Engineer: The target is a DUF309 domain-containing protein from Bacillaceae: MCNLYPMSYYEFFISFNEGDYYTCHDLLEEIWLTDRQNLFIKGLLHLSVALYHYSYGNVKGARAMLLSSHTYLSNYEGVYWGIAVPEVVDYIDVCLTIISQLSAEEDCKDWDELPEFPRLYLNIRGEGEIF

The starting nanobody, numbered sequentially along its chain, is: QLQLVESGGGLVQAGGSLRLSCTASGSYKMMGWFRQGPGKEREFVAIIIFKRPKTYYADSVKGRFTISRDNAKNTLYLQMNSLKSEDTAVYYCAAVSPSGGLEAVWGKGTRVTVSS

In silico complex, binder last:
Amino acid sequence: MCNLYPMSYYEFFISFNEGDYYTCHDLLEEIWLTDRQNLFIKGLLHLSVALYHYSYGNVKGARAMLLSSHTYLSNYEGVYWGIAVPEVVDYIDVCLTIISQLSAEEDCKDWDELPEFPRLYLNIRGEGEIF
Amino acid sequence: QLQLVESGGGLVQAGGSLRLSCTASGSYKMMGWFRQGPGKEREFVAIIIFKRPKTYYADSVKGRFTISRDNAKNTLYLQMNSLKSEDTAVYYCAAVSPSGGLEAVWGKGTRVTVSS
């Protein structure tokens, strides 16, 4: 079996699983520029941006990007490019539920520490490899 | 009267165990447990998604707490083992409807106190 995806897509998985969401943005943007019709890549890009912004307190930005990521990724059912996309959409719902207890605007900045998101780990599935 | 009814809280010594229950009415896409400790904001403990069943845990409780559901009764459980004083909090059950936005319905809470 040969590699089915750009090298930067495989690098995205490594960076995402390490929690390096800034690097994920750069890797996915590189792919998106060569495949601009791919709402899947844009959805992953927005997820990465959301997780990055949340990591240093930008709850408003994180919420907006989680919602847009949800919109793009909801167009995909099953495994696409090695990701079980409905599981990622479920994860976004978990994150949105966690922050829904905060006030609708930016009031989270008025308290000591943001609630943690659980970690999501991505593993390539189904395409060219036995799992 | 309430849509979510928690029970099972109490006083326990460190290292001990408790099991919390939350009885729900209606249909939900996910349920979870949150807690609010003294002087802290409410924080996520565990969430379960029903459609694809998958569970999520806060890092501070992984390996010690287990979320589960009774499929027949729409009842959510939180099994809490190896309790620590840091687990002292009011624990809330939360549920999110499949049809609404992401607004959660909350229970009234049940108090857990872990003594050293």

Analyst: Every structure and binding outcome here comes from prediction rather than measurement.

Engineer: Is binding preserved, improved or reduced following p.Tyr56Arg in the binder?

Analyst: Greatly reduced, the prediction says. Tyr56 rests against the target's Tyr91, Val94 and Pro118, and with arginine no reliable complex emerges. A charged, flexible side chain probably suits that hydrophobic patch poorly.

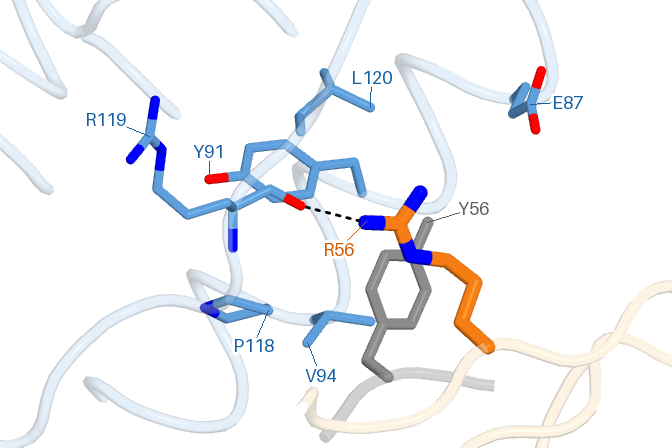
The p.Tyr56Arg site, with the old side chain gray, the new one orange, and target residues including Tyr91, Val94 and Pro118 blue. In every panel, a dashed line is a polar contact in that particular model; some don't hold up in repeat predictions, and the text doesn't count them.

Engineer: Would p.Met30Phe with p.Ile47Tyr make a stronger or weaker binder than the start?

Analyst: Much weaker, as modelled. Met30 touches target Asp93 and Thr97, while Ile47 touches Val94. The variant cannot be placed confidently. The rings may crowd the helix, but neither mutation can be blamed individually.

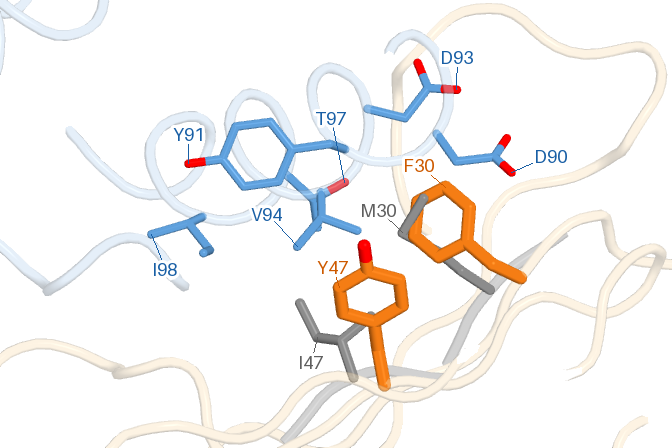
Mutations p.Met30Phe and p.Ile47Tyr beside target Asp93, Val94 and Thr97.

Engineer: What's the likely effect of p.Ile47Leu with p.Tyr56Leu?

Analyst: A large predicted loss in binding. Both original residues meet target Val94, with Tyr56 also reaching Tyr91 and Pro118. The leucine pair has no dependable pose, which suggests that shape matters here as well as hydrophobicity.

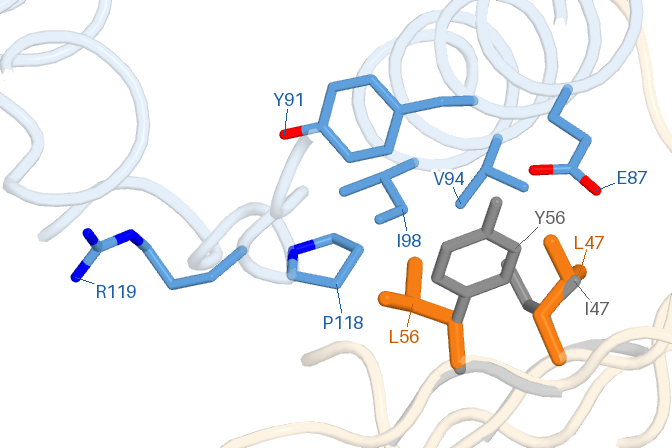
Mutations p.Ile47Leu and p.Tyr56Leu, overlaid on the earlier pose, near target Tyr91, Val94 and Pro118.

Engineer: Tell me whether p.Ile49Ser leaves binding better or worse.

Analyst: Far worse in the prediction, so the start remains the current lead. Ile49 lies against target Asp90 and Val94. Serine leaves the binding mode uncertain, perhaps because it is too small and polar to cover that surface.

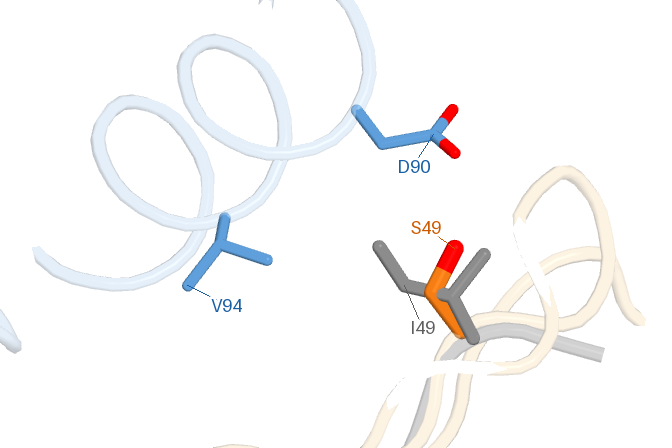
Mutation p.Ile49Ser, overlaid on the earlier pose, near target Asp90 and Val94.

Engineer: Is p.Leu102Tyr something I'd regret ordering?

Analyst: No, it improves predicted binding and becomes the current lead. Leucine touches only target Leu96. Tyrosine keeps that contact, adds packing against Asp93 and Thr97, and forms a hydrogen bond to Asp93 and a backbone hydrogen bond with Ser100. A ring tipped with a hydroxyl seems to suit this partly polar surface. Elsewhere, binder Lys54 gains a salt bridge to target Glu87, and binder Asp59 a backbone hydrogen bond with Glu116.

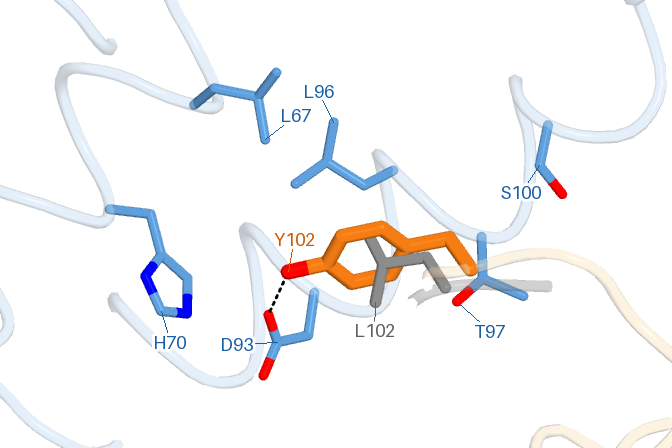
Mutation p.Leu102Tyr among target Asp93, Leu96, Thr97 and Ser100.

Engineer: With Tyr102 in place, does p.Tyr56Pro preserve, improve or reduce binding?

Analyst: It sharply reduces predicted binding. The ring covering target Tyr91, Val94 and Pro118 is gone, and no convincing pose remains. Proline has little reach and may also distort the binder's backbone.

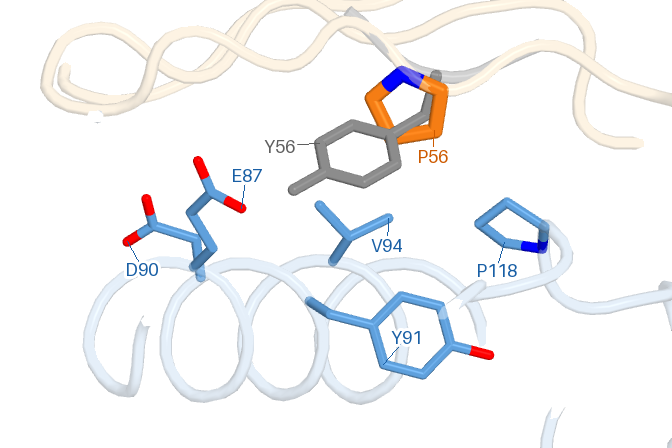
Mutation p.Tyr56Pro, overlaid on the earlier pose, near target Tyr91, Val94 and Pro118.

Engineer: Would you call the binder stronger or weaker with p.Val96His?

Analyst: Much weaker, by prediction. Both side chains only graze target Thr97. Binder Lys54 loses its salt bridge to target Glu87, though some packing appears elsewhere. The contacts don't explain so large a drop.

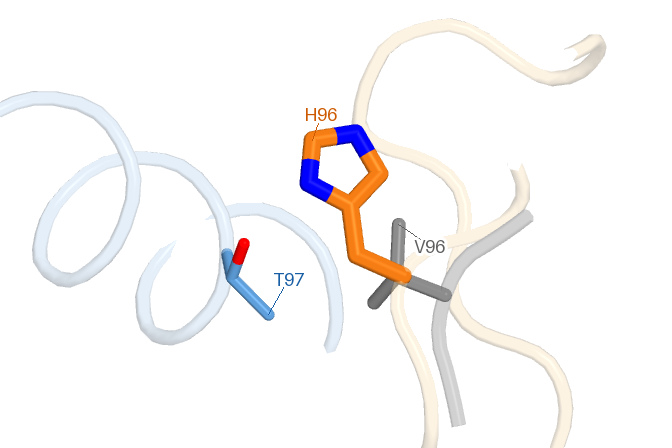
Mutation p.Val96His beside target Thr97.

Engineer: What's the likely effect of p.Tyr102Thr?

Analyst: A loss in binding is expected. Threonine still touches target Asp93 and Leu96, but the hydrogen bond to Asp93 disappears, and the backbone bond shifts from Ser100 to Thr97. Its hydroxyl probably lacks tyrosine's reach. Gains elsewhere, including a salt bridge from binder Lys29 to Asp93, apparently don't compensate.

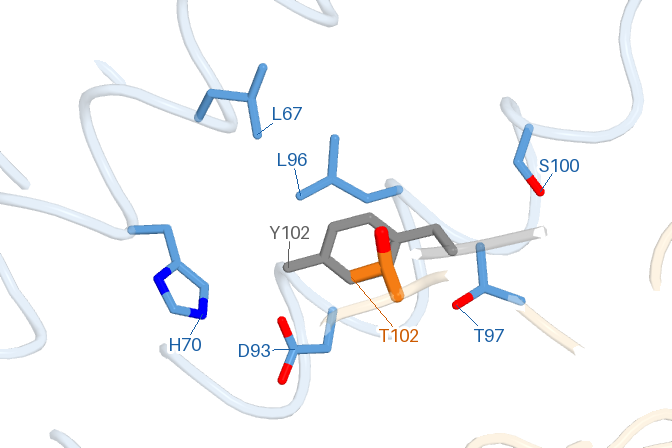
Mutation p.Tyr102Thr among target Asp93, Leu96, Thr97 and Ser100.

Engineer: Does p.Tyr102Met bind better or worse than the current lead?

Analyst: Far worse, as computed. Methionine keeps only the contact with target Leu96, much like the original leucine, and binder Lys54 loses its salt bridge. A purely nonpolar chain seems unable to use the polar groups around this site.

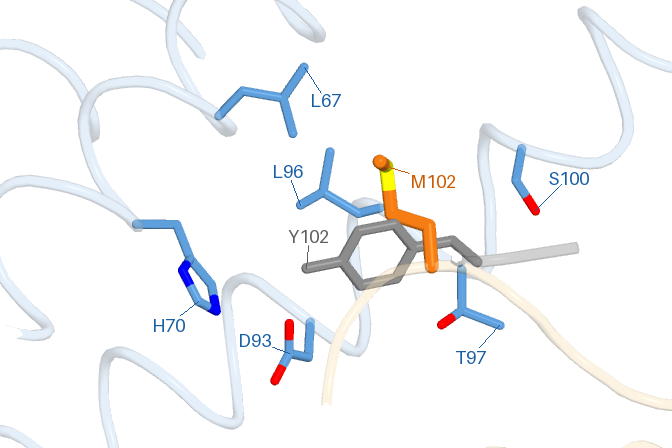
Mutation p.Tyr102Met near target Asp93, Leu96 and Ser100.

Engineer: Would I regret ordering p.Ile49Arg with p.Tyr102Phe?

Analyst: Probably; predicted binding gets far worse, with no trustworthy pose. Arginine puts a long, charged chain where Ile49 meets target Asp90 and Val94, and phenylalanine lacks the hydroxyl for bonding to Asp93. This step cannot separate their effects.

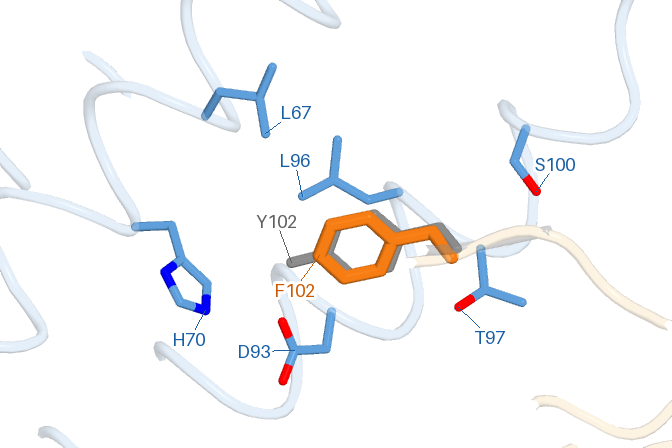
Mutation p.Tyr102Phe near target His70, Asp93 and Leu96.

Engineer: Is binding preserved, improved or reduced following p.Met30Lys and p.Ala104Lys?

Analyst: Greatly reduced in the model. Met30 lies against target Asp93 and Thr97, while Ala104 just brushes Gln101. Lysine might in principle pair with Asp93, but the variant finds no settled position. Burying either new charge could be costly.

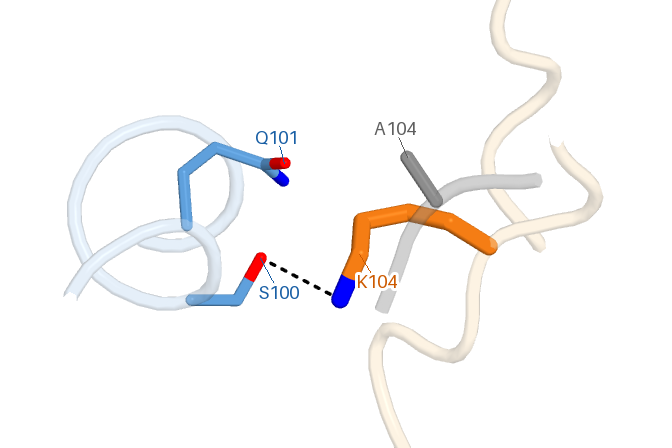
Mutation p.Ala104Lys beside target Ser100 and Gln101.

Engineer: Would p.Tyr56Met give a stronger or weaker binder?

Analyst: A much weaker one is predicted. Without tyrosine against target Tyr91, Val94 and Pro118, the pose is again uncertain. Methionine is hydrophobic yet fares badly, like arginine and proline, so the broad, flat ring is probably what matters.

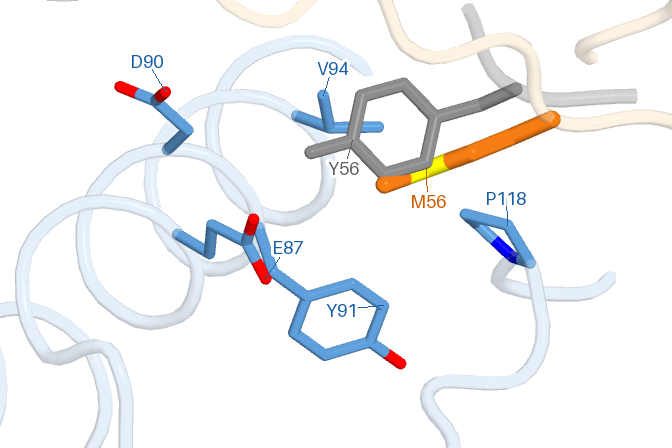
Mutation p.Tyr56Met near target Tyr91, Val94 and Pro118.

Engineer: What's the likely effect of p.Phe50Ala with p.Ala104Pro?

Analyst: A predicted gain in binding, so both join Tyr102 in the current lead. Binder position 50 has no consistent target contact before or after. Position 104 trades a glancing touch on target Gln101 for equally light ones on Thr97 and Ser100. Target Val94 gains contact with binder Met30 and loses it with Ile49. These shifts don't explain the gain. Proline might stiffen the loop carrying Tyr102, but either mutation could be responsible.

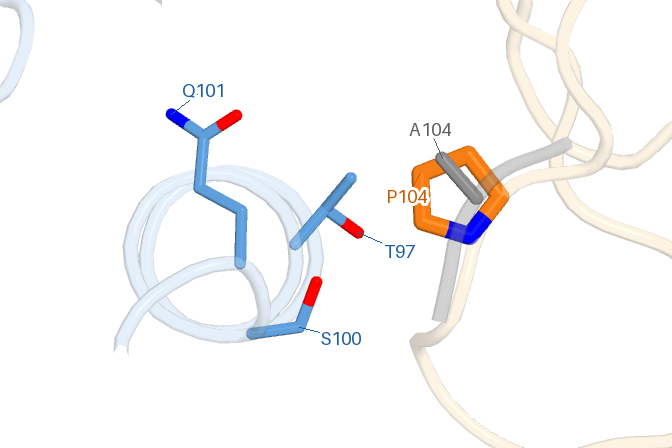
Mutation p.Ala104Pro beside target Thr97, Ser100 and Gln101.

Engineer: Tell me whether p.Ile49Asn binds better or worse than that lead.

Analyst: Worse, as modelled. Ile49 now rests on target Asp90 alone, which asparagine hardly reaches, and binder Met30 loses contact with target Thr97. As with serine, a polar replacement seems to fill this space less well.

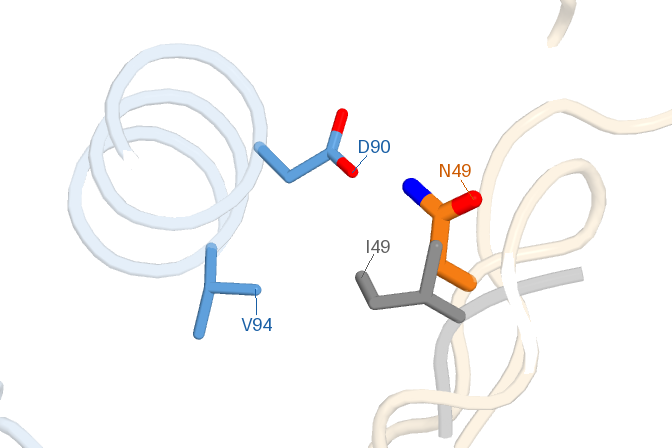
Mutation p.Ile49Asn beside target Asp90 and Val94.

Engineer: Is p.Tyr56Lys with p.Tyr102Leu an order I'd regret?

Analyst: Probably; expected binding falls steeply. In the current lead, Tyr56 covers target Val94 and Pro118, while Tyr102 engages Asp93, Leu96 and Ser100. Replacing both leaves no credible complex, in keeping with earlier steps at each position.

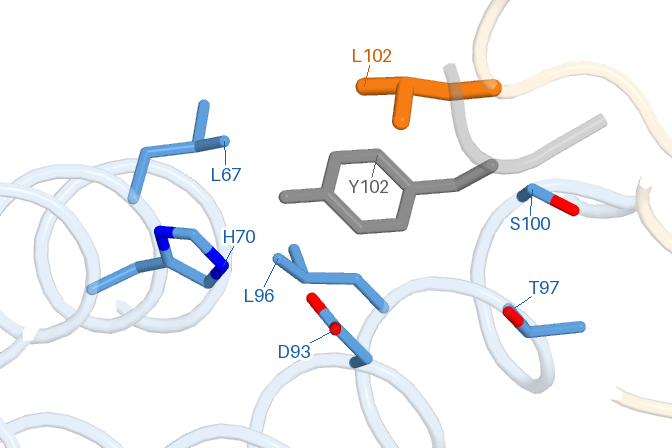
Mutation p.Tyr102Leu, overlaid on the earlier pose, near target Asp93, Leu96 and Ser100.

Engineer: Does p.Tyr102Glu preserve, improve or reduce binding?

Analyst: It greatly reduces predicted binding. Glutamate keeps contact with target Leu96 and moves the backbone bond from Ser100 to Thr97, but it sets a negative charge beside Asp93, where tyrosine offers a hydrogen bond. Repulsion plausibly contributes, despite a new salt bridge between binder Glu41 and target Lys109.

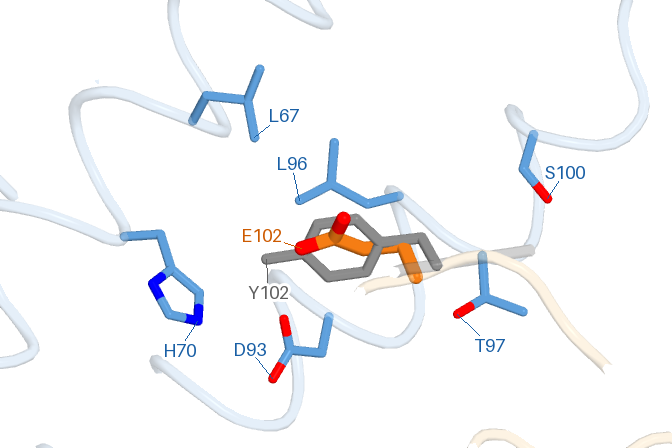
Mutation p.Tyr102Glu among target Asp93, Leu96 and Thr97.

Engineer: Would you call the result of p.Met30Leu stronger or weaker?

Analyst: Stronger, by prediction, and it is carried forward. Leucine touches the same target residues as methionine: Asp93, Val94 and Thr97. Binder Lys29 gains packing against Asp93, and Tyr102 adds a hydrogen bond to target His70. The less flexible leucine may seat the binder more snugly, though its own contacts don't show why.

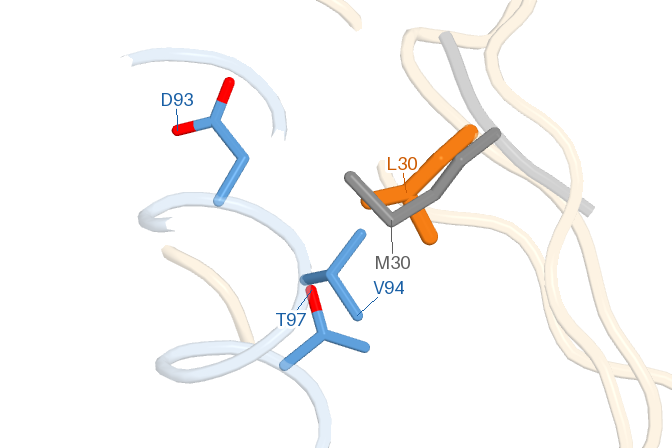
Mutation p.Met30Leu beside target Asp93, Val94 and Thr97.

Engineer: Which design ranks best overall?

Analyst: The one combining p.Met30Leu, p.Phe50Ala, p.Leu102Tyr and p.Ala104Pro. It has a confidently modelled interface and is predicted to bind far better than the start: QLQLVESGGGLVQAGGSLRLSCTASGSYKLMGWFRQGPGKEREFVAIIIAKRPKTYYADSVKGRFTISRDNAKNTLYLQMNSLKSEDTAVYYCAAVSPSGGYEPVWGKGTRVTVSS

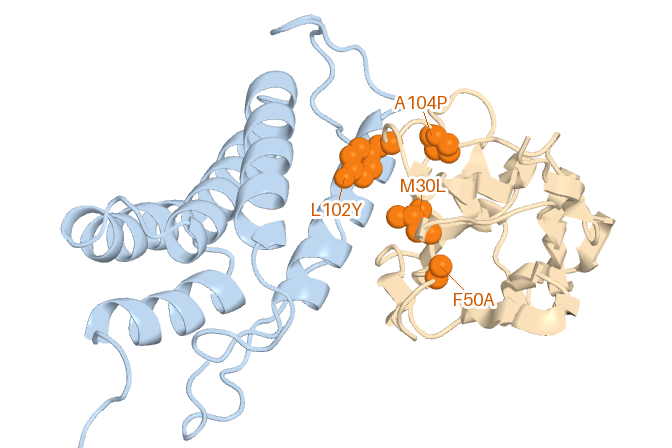
The final complex, with the target pale blue, the binder pale orange, and side chains differing from the start as orange spheres.

Engineer: What does this target want from a binder?

Analyst: The predictions favor two binder tyrosines. Tyr56 covers the target's hydrophobic Tyr91, Val94 and Pro118, while Tyr102 lies against Leu96 and hydrogen-bonds to His70 and Asp93. Along the target helix from Asp90 to Thr97, they favor branched, nonpolar binder residues: Leu30, Ile49 and, less certainly because it never changes alone, Ile47. Binder Val96 is preferred over histidine, and Ala50 and Pro104 are supported only as a pair. Binder Phe34 and Phe44 also meet target Ile98, and binder Arg52 pairs with Asp90, though no step tests them.

The predictions argue against replacing either tyrosine, even with a hydrophobic chain, making binder position 49 polar, putting rings at both 30 and 47, or placing a negative charge at 102 beside the target's Asp93.